Side-chain replacements in a nanobody against a cyclophilin-like domain

The target was a cyclophilin-like domain-containing protein from Gammaproteobacteria.

Target sequence: MTAQTKINIAIAGQNVHVALDDTPAARAFIAQLPLTLRFEDYGTTEKISYLPNKLTTEGEPPGYTPVTGDFSYYAPWGNIAVFLKDFSYSRGLVRLGHIESGLEVMNQKGEHEGIVTLLK

Starting nanobody, numbered sequentially rather than by an antibody scheme: QVQLQESGGGLVQAGGSLRLSCAGSGRLSNFKNIAWFRQAPGKEREFVSSILIERDSTVYRDSVKGRFTIARDNAANAVYLQMNSLKPEDTAVYYCAAERVKYSWDYWGQGTQVTVSS

Predicted complex (target, then binder):
């Protein structure tokens, strides 16, 4: 019961560790790993990456209010959203997990390529 | 102000097809995203499909993927939802909606009823 699925995002020799929720959407994301994703700035609030294969959001709440460090999926656009700041309630937004360490790696301006792998 | 209007709803037997249309009083291409939502009685309004204008990419909820196709027609200033292999659980009021700003679903049509009988 204490085991939680974790992933690593490797960006230019630096690591971002994410603890994933045990939800249908998070499991759908895990099933696609490993992935190489391109993260780009969207304003100053988030880093985003468009998934090649969209996630199921069936059974998930219609939306939620994200906090800094959340690793989320915005269904209407089909993108991963990493929140660099708190944001307001957003319909269509699904939380997948939360960054445990390395948020500062994501919080560097510009586009970053990340290799996403399941951690043992 | 752009107004959205759905059409094409109706009663259909399971396994049948319908095509919904969403028309706008202004240019639909000025939005970032145009989507279909649906609401069955006693349930929350749920996302069905979207077309992201800038990227010309589409998203579908899993339960409709392979059966529904969203497409836009710039000349007609319209977005369509082709619904094939309809099931009773697809019964709902279908709404066209649009985002001008990401996360802000401020534009909604009146809805069109789709009823799928067994």
């Amino acid at each position: 019961m204490t085991a939680q699925t974790k992933i690593n995002i490797a960006i230019a020799g630096q690591n971002v560790h994410v603890a994933l929720d045990d939800t249908p959407a998070a499991r759908a994301f895990i099933a696609q790993l490993p992935l190489t994703l391109r993260f780009e700035d969207y304003g100053t609030t988030e880093k985003i990456s468009y998934l090649p294969n969209k996630l199921t959001t069936e059974g998930e709440p219609p939306g939620y209010t994200p906090v800094t460090g959340d690793f989320s999926y915005y269904a209407p656009w089909g993108n991963i959203a990493v929140f660099l700041k708190d944001f307001s309630y957003s319909r269509g937004l699904v939380r997948l997990g939360h960054i445990e360490s390395g948020l500062e790696v994501m919080n560097q301006k510009g586009e970053h390529e990340g290799i996403v792998t399941l951690l043992k | 102000q752009v107004q959205l209007q759905e059409s094409g709803g109706g009663l259909v037997q399971a396994g049948g097809s319908l095509r919904l249309s969403c028309a706008g009083s202004g240019r639909l291409s000025n939005f970032k995203n145009i989507a279909w939502f649906r609401q069955a009685p006693g349930k929350e309004r749920e996302f069905v499909s979207s077309i992201l204008i800038e990227r010309d990419s589409t998203v579908y909820r899993d339960s409709v993927k392979g059966r529904f196709t969203i497409a836009r027609d710039n000349a007609a200033n319209a977005v369509y939802l082709q619904m094939n292999s309809l099931k009773p659980e697809d019964t709902a009021v279908y709404y066209c909606a649009a985002e001008r700003v990401k996360y802000s679903w401020d534009y909604w049509g009146q809805g069109t009823q789709v009823t799928v009988s067994s």

All structures and outcomes here are computational, with a prediction rather than an assay deciding each comparison.

Binding was first assessed for K32R/Y103F, which was predicted to bind far less strongly than the starting design. Binder Lys32, in CDR1, had rested against target Trp77. Binder Tyr103, in CDR3, had hydrogen-bonded to target Glu46 while lying among Tyr74, Phe87 and Ser90. Phenylalanine lacks a hydroxyl to offer Glu46, a plausible cost, but the candidate could not be placed reliably and neither replacement was isolated.

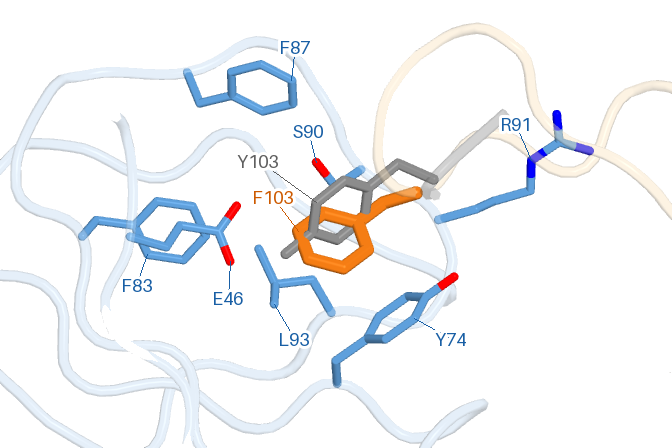
Binder Y103F, with the old side chain gray, the new one orange, and target residues including Glu46, Tyr74 and Phe87 blue. These views use one predicted model apiece and draw its polar contacts as dashes; the discussion ignores those that don't recur across predictions.

Upon S50R/W105L, the complex was predicted to form about as readily as before. Binder Ser50, in CDR2, had hydrogen-bonded to the backbone of target Pro76, while Trp105, in CDR3, had touched Pro76 and bonded to Tyr74. The nanobody now sat differently, with Arg50 forming a salt bridge to target Glu40 and both new side chains meeting Trp77. These contacts may have offset those lost. The starting sequence remained the working design.

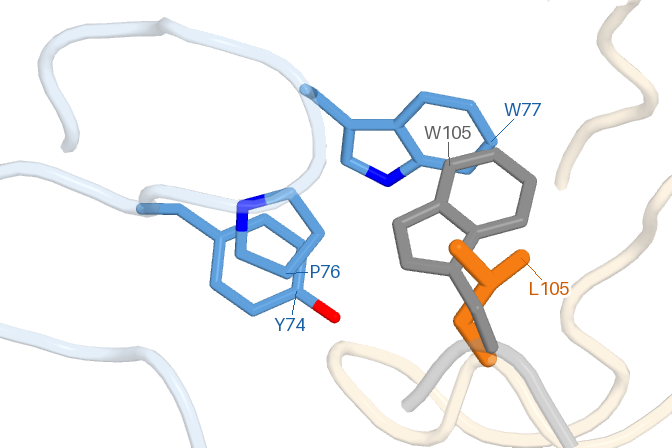
W105L near target Tyr74, Pro76 and Trp77, with the old binder laid onto the new pose.

The R55M/Y103F change hurt predicted binding severely. Binder Arg55, in CDR2, had lain against target Tyr50, a contact that methionine could in principle also make, but no dependable arrangement emerged. The repeated removal of the Tyr103 hydroxyl again suggested that target Glu46 needed a hydrogen-bond donor.

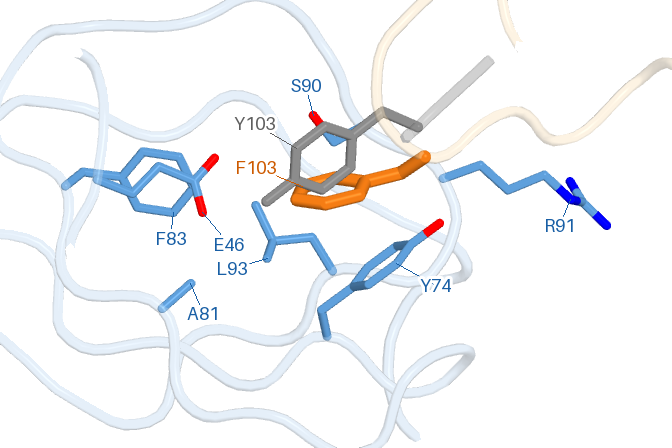
Y103F near target Glu46, Tyr74 and Ser90.

Binding was evaluated for K102Y/Y103Q/W105M, which greatly weakened the modelled interaction. In CDR3, binder Lys102 had stretched past target Tyr42, Tyr74 and Trp77, forming a salt bridge with Glu46 and a hydrogen bond with Asn79. The candidate gave up this charge along with the rings at 103 and 105, and its placement was uncertain. Glutamine can donate hydrogen bonds, but that was not enough in this combination.

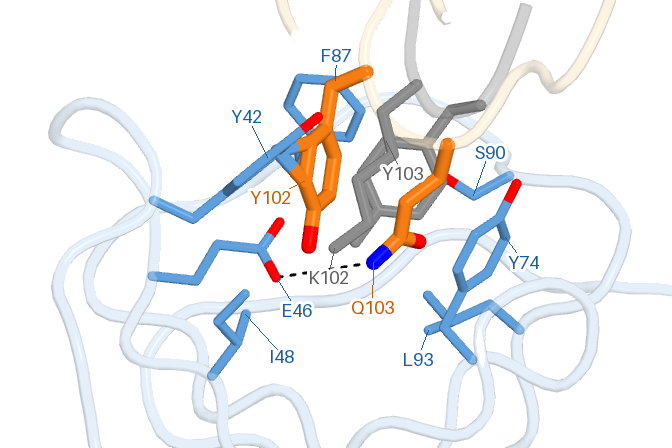
K102Y and Y103Q near target Tyr42, Glu46, Tyr74 and Phe87.

With L52I/R55K/Y103F in place, the target was predicted to be engaged far worse than by the working design. The CDR2 replacements were chemically conservative, affecting binder Leu52 against target Trp77 and Arg55 against Tyr50. No trustworthy complex resulted. Phe103 had now fared poorly with three different sets of companions, making it the likeliest cause, although it was never tested alone.

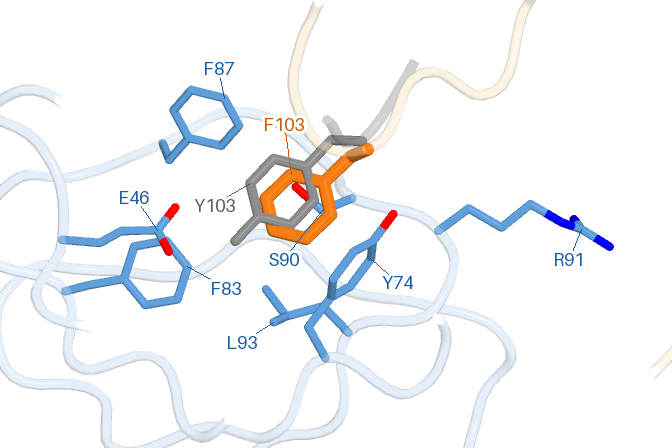
Y103F near target Glu46, Tyr74, Phe87 and Ser90.

The S57V/Y103H/W105F variant was predicted to bind far more strongly and became the working design. Binder His103 preserved the hydrogen bonds to target Glu46 and, through its backbone, to Tyr74, and added one to Ser90. Its polar ring appeared well suited to this mix of aromatic and polar neighbors. Phe105 stayed against target Pro76 but lost the bond to Tyr74, while CDR2 position 57 made no lasting contact before or after. In the framework, Phe47 gained contact with target Ala75, and Trp108 with Arg91. The gain could not be assigned to one replacement.

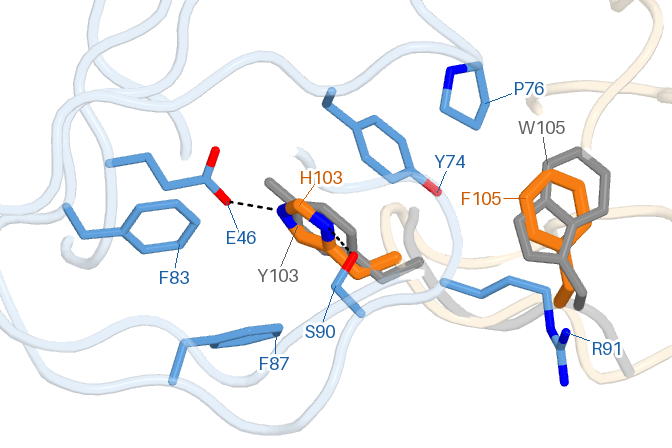
Y103H and W105F near target Glu46, Tyr74, Pro76 and Ser90.

Upon R55M/T58E/E99V, the modelled complex formed far less readily. Binder Arg55 had contacted target Tyr50, and Thr58, also in CDR2, had only grazed Lys54. Glu99, in CDR3, had hydrogen-bonded to both Tyr74 and Trp77 of the target. Valine cannot accept those bonds, which offered the simplest explanation, though there was no credible structure to confirm it.

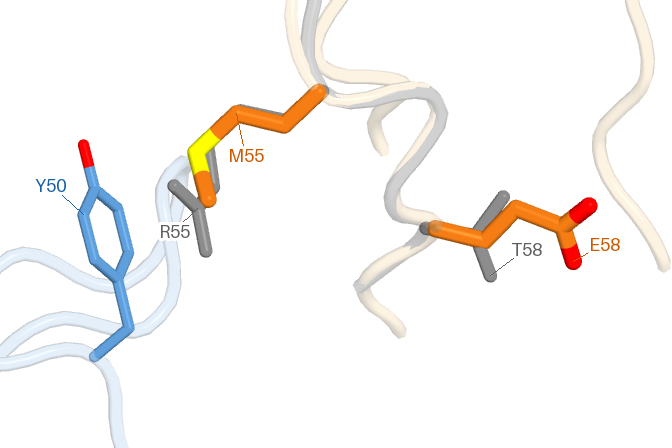
R55M and T58E near target Tyr50, with the variant laid onto the earlier design's pose.

The N33H/L52F/E99D change was strongly detrimental to predicted binding. Binder Asn33, in CDR1, had bonded to the backbone of target Pro76 and, like Leu52, touched Trp77. Larger rings at both positions might have crowded this target loop. Aspartate kept the charge of Glu99 but, being one carbon shorter, might not have reached Tyr74 and Trp77. The binding geometry remained unresolved.

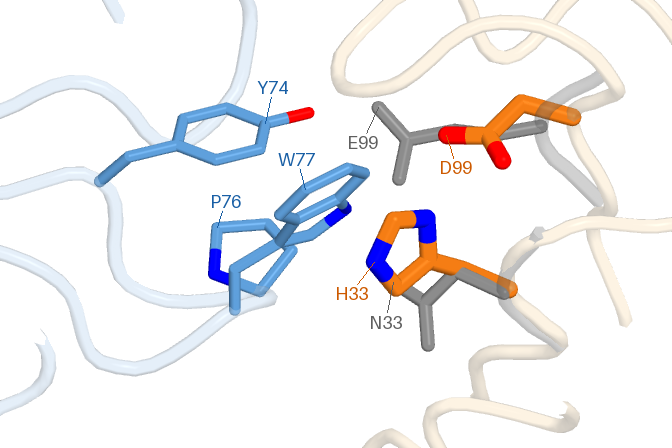
N33H and E99D near target Tyr74, Pro76 and Trp77, with the variant laid onto the earlier design's pose.

Binding was evaluated for S50A/V57D/F105Y, which was computed to impair it greatly. Alanine removed the hydroxyl with which binder Ser50 could bond to the Pro76 backbone of the target, while tyrosine added one to the ring resting on that proline. Aspartate introduced a charge at a position without persistent contacts. With no reliable complex, these effects could not be separated.

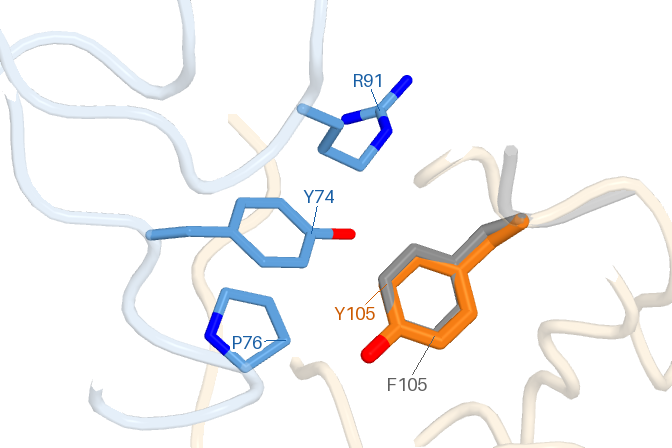
F105Y near target Tyr74, Pro76 and Arg91, with the variant laid onto the earlier design's pose.

With N33H/F105E in place, predicted engagement of the target was far poorer. Both original binder residues had met target Pro76, Asn33 through a hydrogen bond and Phe105 through nonpolar contact. A carboxylate is a poor substitute for a phenyl ring against proline, and histidine may again have been too bulky. The candidate found no convincing position on the target.

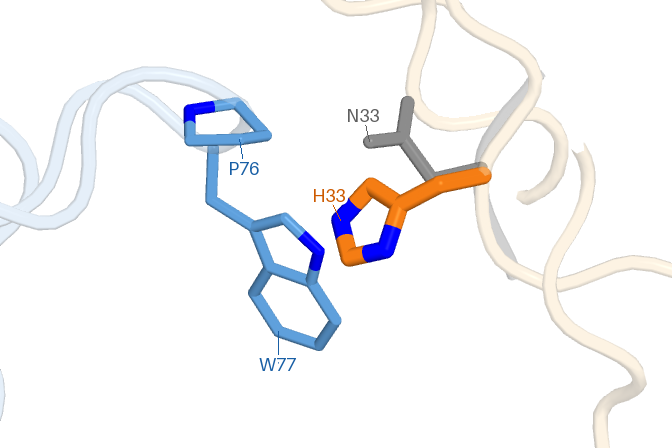
N33H near target Pro76 and Trp77, with the variant laid onto the earlier design's pose.

When N33A/L52P/R55V was assessed, it was predicted to bind more strongly, and it became the working design. Binder Ala33 gave up the hydrogen bond to target Pro76 and only brushed Trp77, so that bond was dispensable in this combination. Pro52 maintained the contact with Trp77, Val55 maintained that with Tyr50, and binder Glu54 newly leaned on Trp77. Compact side chains may have let CDR2 settle against these aromatic residues, with proline perhaps also stiffening the loop.

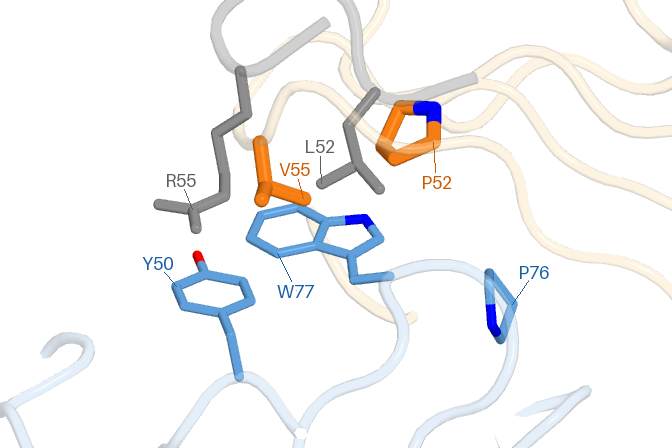
L52P and R55V near target Tyr50, Pro76 and Trp77.

Upon V55T/E99V, the complex was expected to form much less readily. Threonine resembles valine in shape but brought a hydroxyl to the binder's contact with target Tyr50. Val99 again removed the acceptor for target Tyr74 and Trp77. No firm placement was obtained, and suspicion fell mainly on the loss of Glu99, which was common to three much weaker candidates.

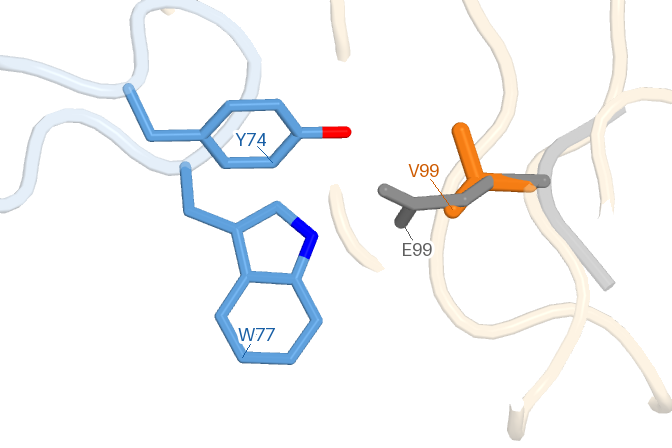
E99V near target Tyr74 and Trp77, with the variant laid onto the earlier design's pose.

The A33P/V55I/F105Y change sharply reduced predicted binding. Binder Ala33 had been at the edge of target Trp77, Val55 against Tyr50 and Phe105 against Pro76. Proline could have distorted CDR1, while the other replacements each added a little bulk at an existing contact. As with the earlier Tyr105 candidate, the model did not arrive at a reliable complex, and the cause remained open.

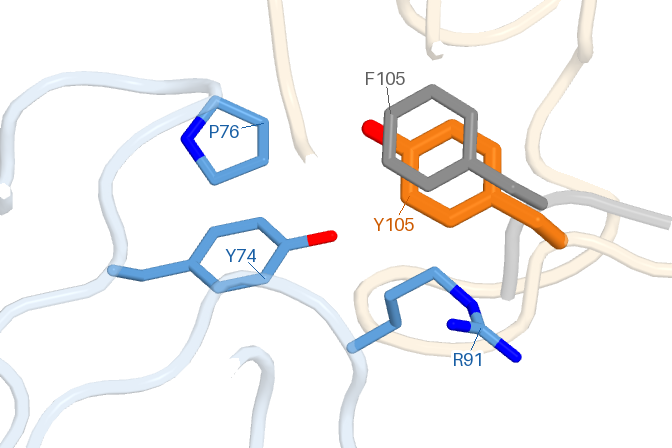
F105Y near target Tyr74, Pro76 and Arg91.

Binding was evaluated for F31L/I53T, which improved it in the prediction and was carried into the working design. Neither position 31 in CDR1 nor position 53 in CDR2 held a steady contact with the target, before or after. In the framework, binder Glu44 lost contact with target Pro62, and Phe47 with Ala75. Binder Ser63 lost a hydrogen bond to target Glu58, and Asp62 came close to that like-charged residue. The contacts therefore did not explain the improvement, which may have arisen indirectly through loop shape.

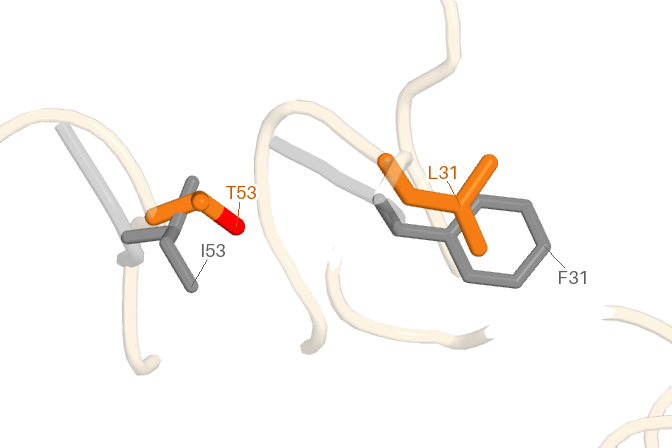
F31L and I53T, with no target residue close enough to be drawn.

With E54Q/T58Y/F105W in place, the target was predicted to be engaged less well than by the working design. Binder Trp105 restored the hydrogen bond to target Tyr74 and touched both Pro76 and Arg91, and Ser63 regained its bond to Glu58. However, Gln54 made only marginal contact with target Trp77, Tyr58 lost the faint contact with Lys54, and His103 no longer packed against Glu46. Binder Asp62 also lost its backbone bond to Glu58, along with the like-charge approach. The looser fit at Trp77 and Glu46 may have outweighed the added hydrogen bonds.

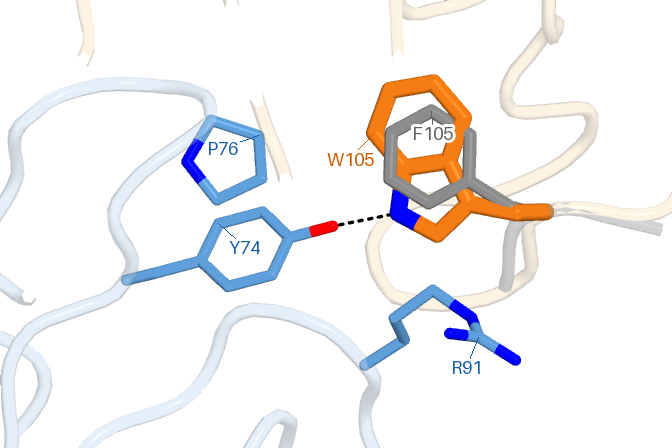
F105W near target Tyr74, Pro76 and Arg91.

The S50A/V55I/K102P variant was predicted to bind far less strongly. Binder Ser50 had bonded to target Pro76, Val55 had met Tyr50, and Lys102 had lain along Tyr42, Tyr74 and Trp77 while bonding to Asn79. Proline has neither the reach nor the amine of lysine, and could also have bent CDR3. The complex was too uncertain to apportion the loss, particularly as Ala50 and Ile55 had each appeared in another much weaker candidate.

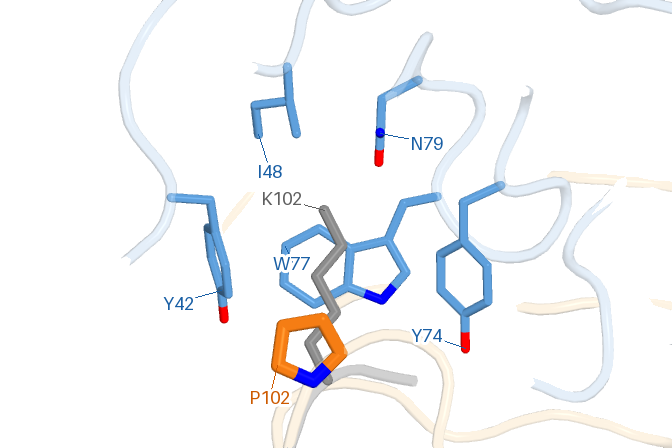
K102P near target Tyr42, Tyr74, Trp77 and Asn79, with the variant laid onto the earlier design's pose.

The best design overall carried F31L/N33A/L52P/I53T/R55V/S57V/Y103H/W105F. Its interface was modelled with confidence, and it was predicted to bind far more strongly than the starting nanobody.

Final sequence: QVQLQESGGGLVQAGGSLRLSCAGSGRLSNLKAIAWFRQAPGKEREFVSSIPTEVDVTVYRDSVKGRFTIARDNAANAVYLQMNSLKPEDTAVYYCAAERVKHSFDYWGQGTQVTVSS

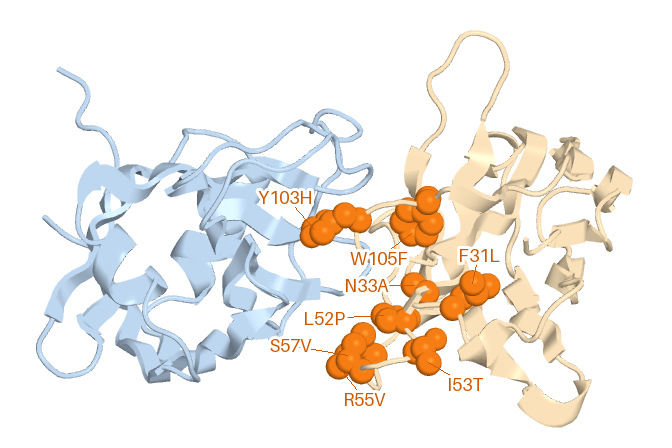
The whole final complex, with the target pale blue, the binder pale orange and side chains differing from the start as orange spheres.

The predictions favored a CDR3 that combined hydrogen bonding with close packing around target Tyr74. This meant glutamate at 99 for Tyr74 and Trp77, a long lysine at 102 reaching Asn79, a polar ring at 103, preferably histidine, for Glu46 and Ser90, and phenylalanine at 105 against Pro76. Around target Pro76, Trp77 and Tyr50, they favored compact binder residues, namely Ala33, Ser50, Pro52 and Val55, with Glu54 lying against Trp77. The framework supplied contacts that were never varied directly, from Phe47 to target Pro76, from Phe37 and Trp108 to Arg91, and from residues 61 to 63 to Thr56 and Glu58.

Because replacements were always combined, what to avoid was less certain for any single position. The predictions disfavored candidates that replaced Glu99 or Lys102, or that carried phenylalanine at 103, histidine at 33, alanine at 50, isoleucine at 55, or tyrosine or glutamate at 105.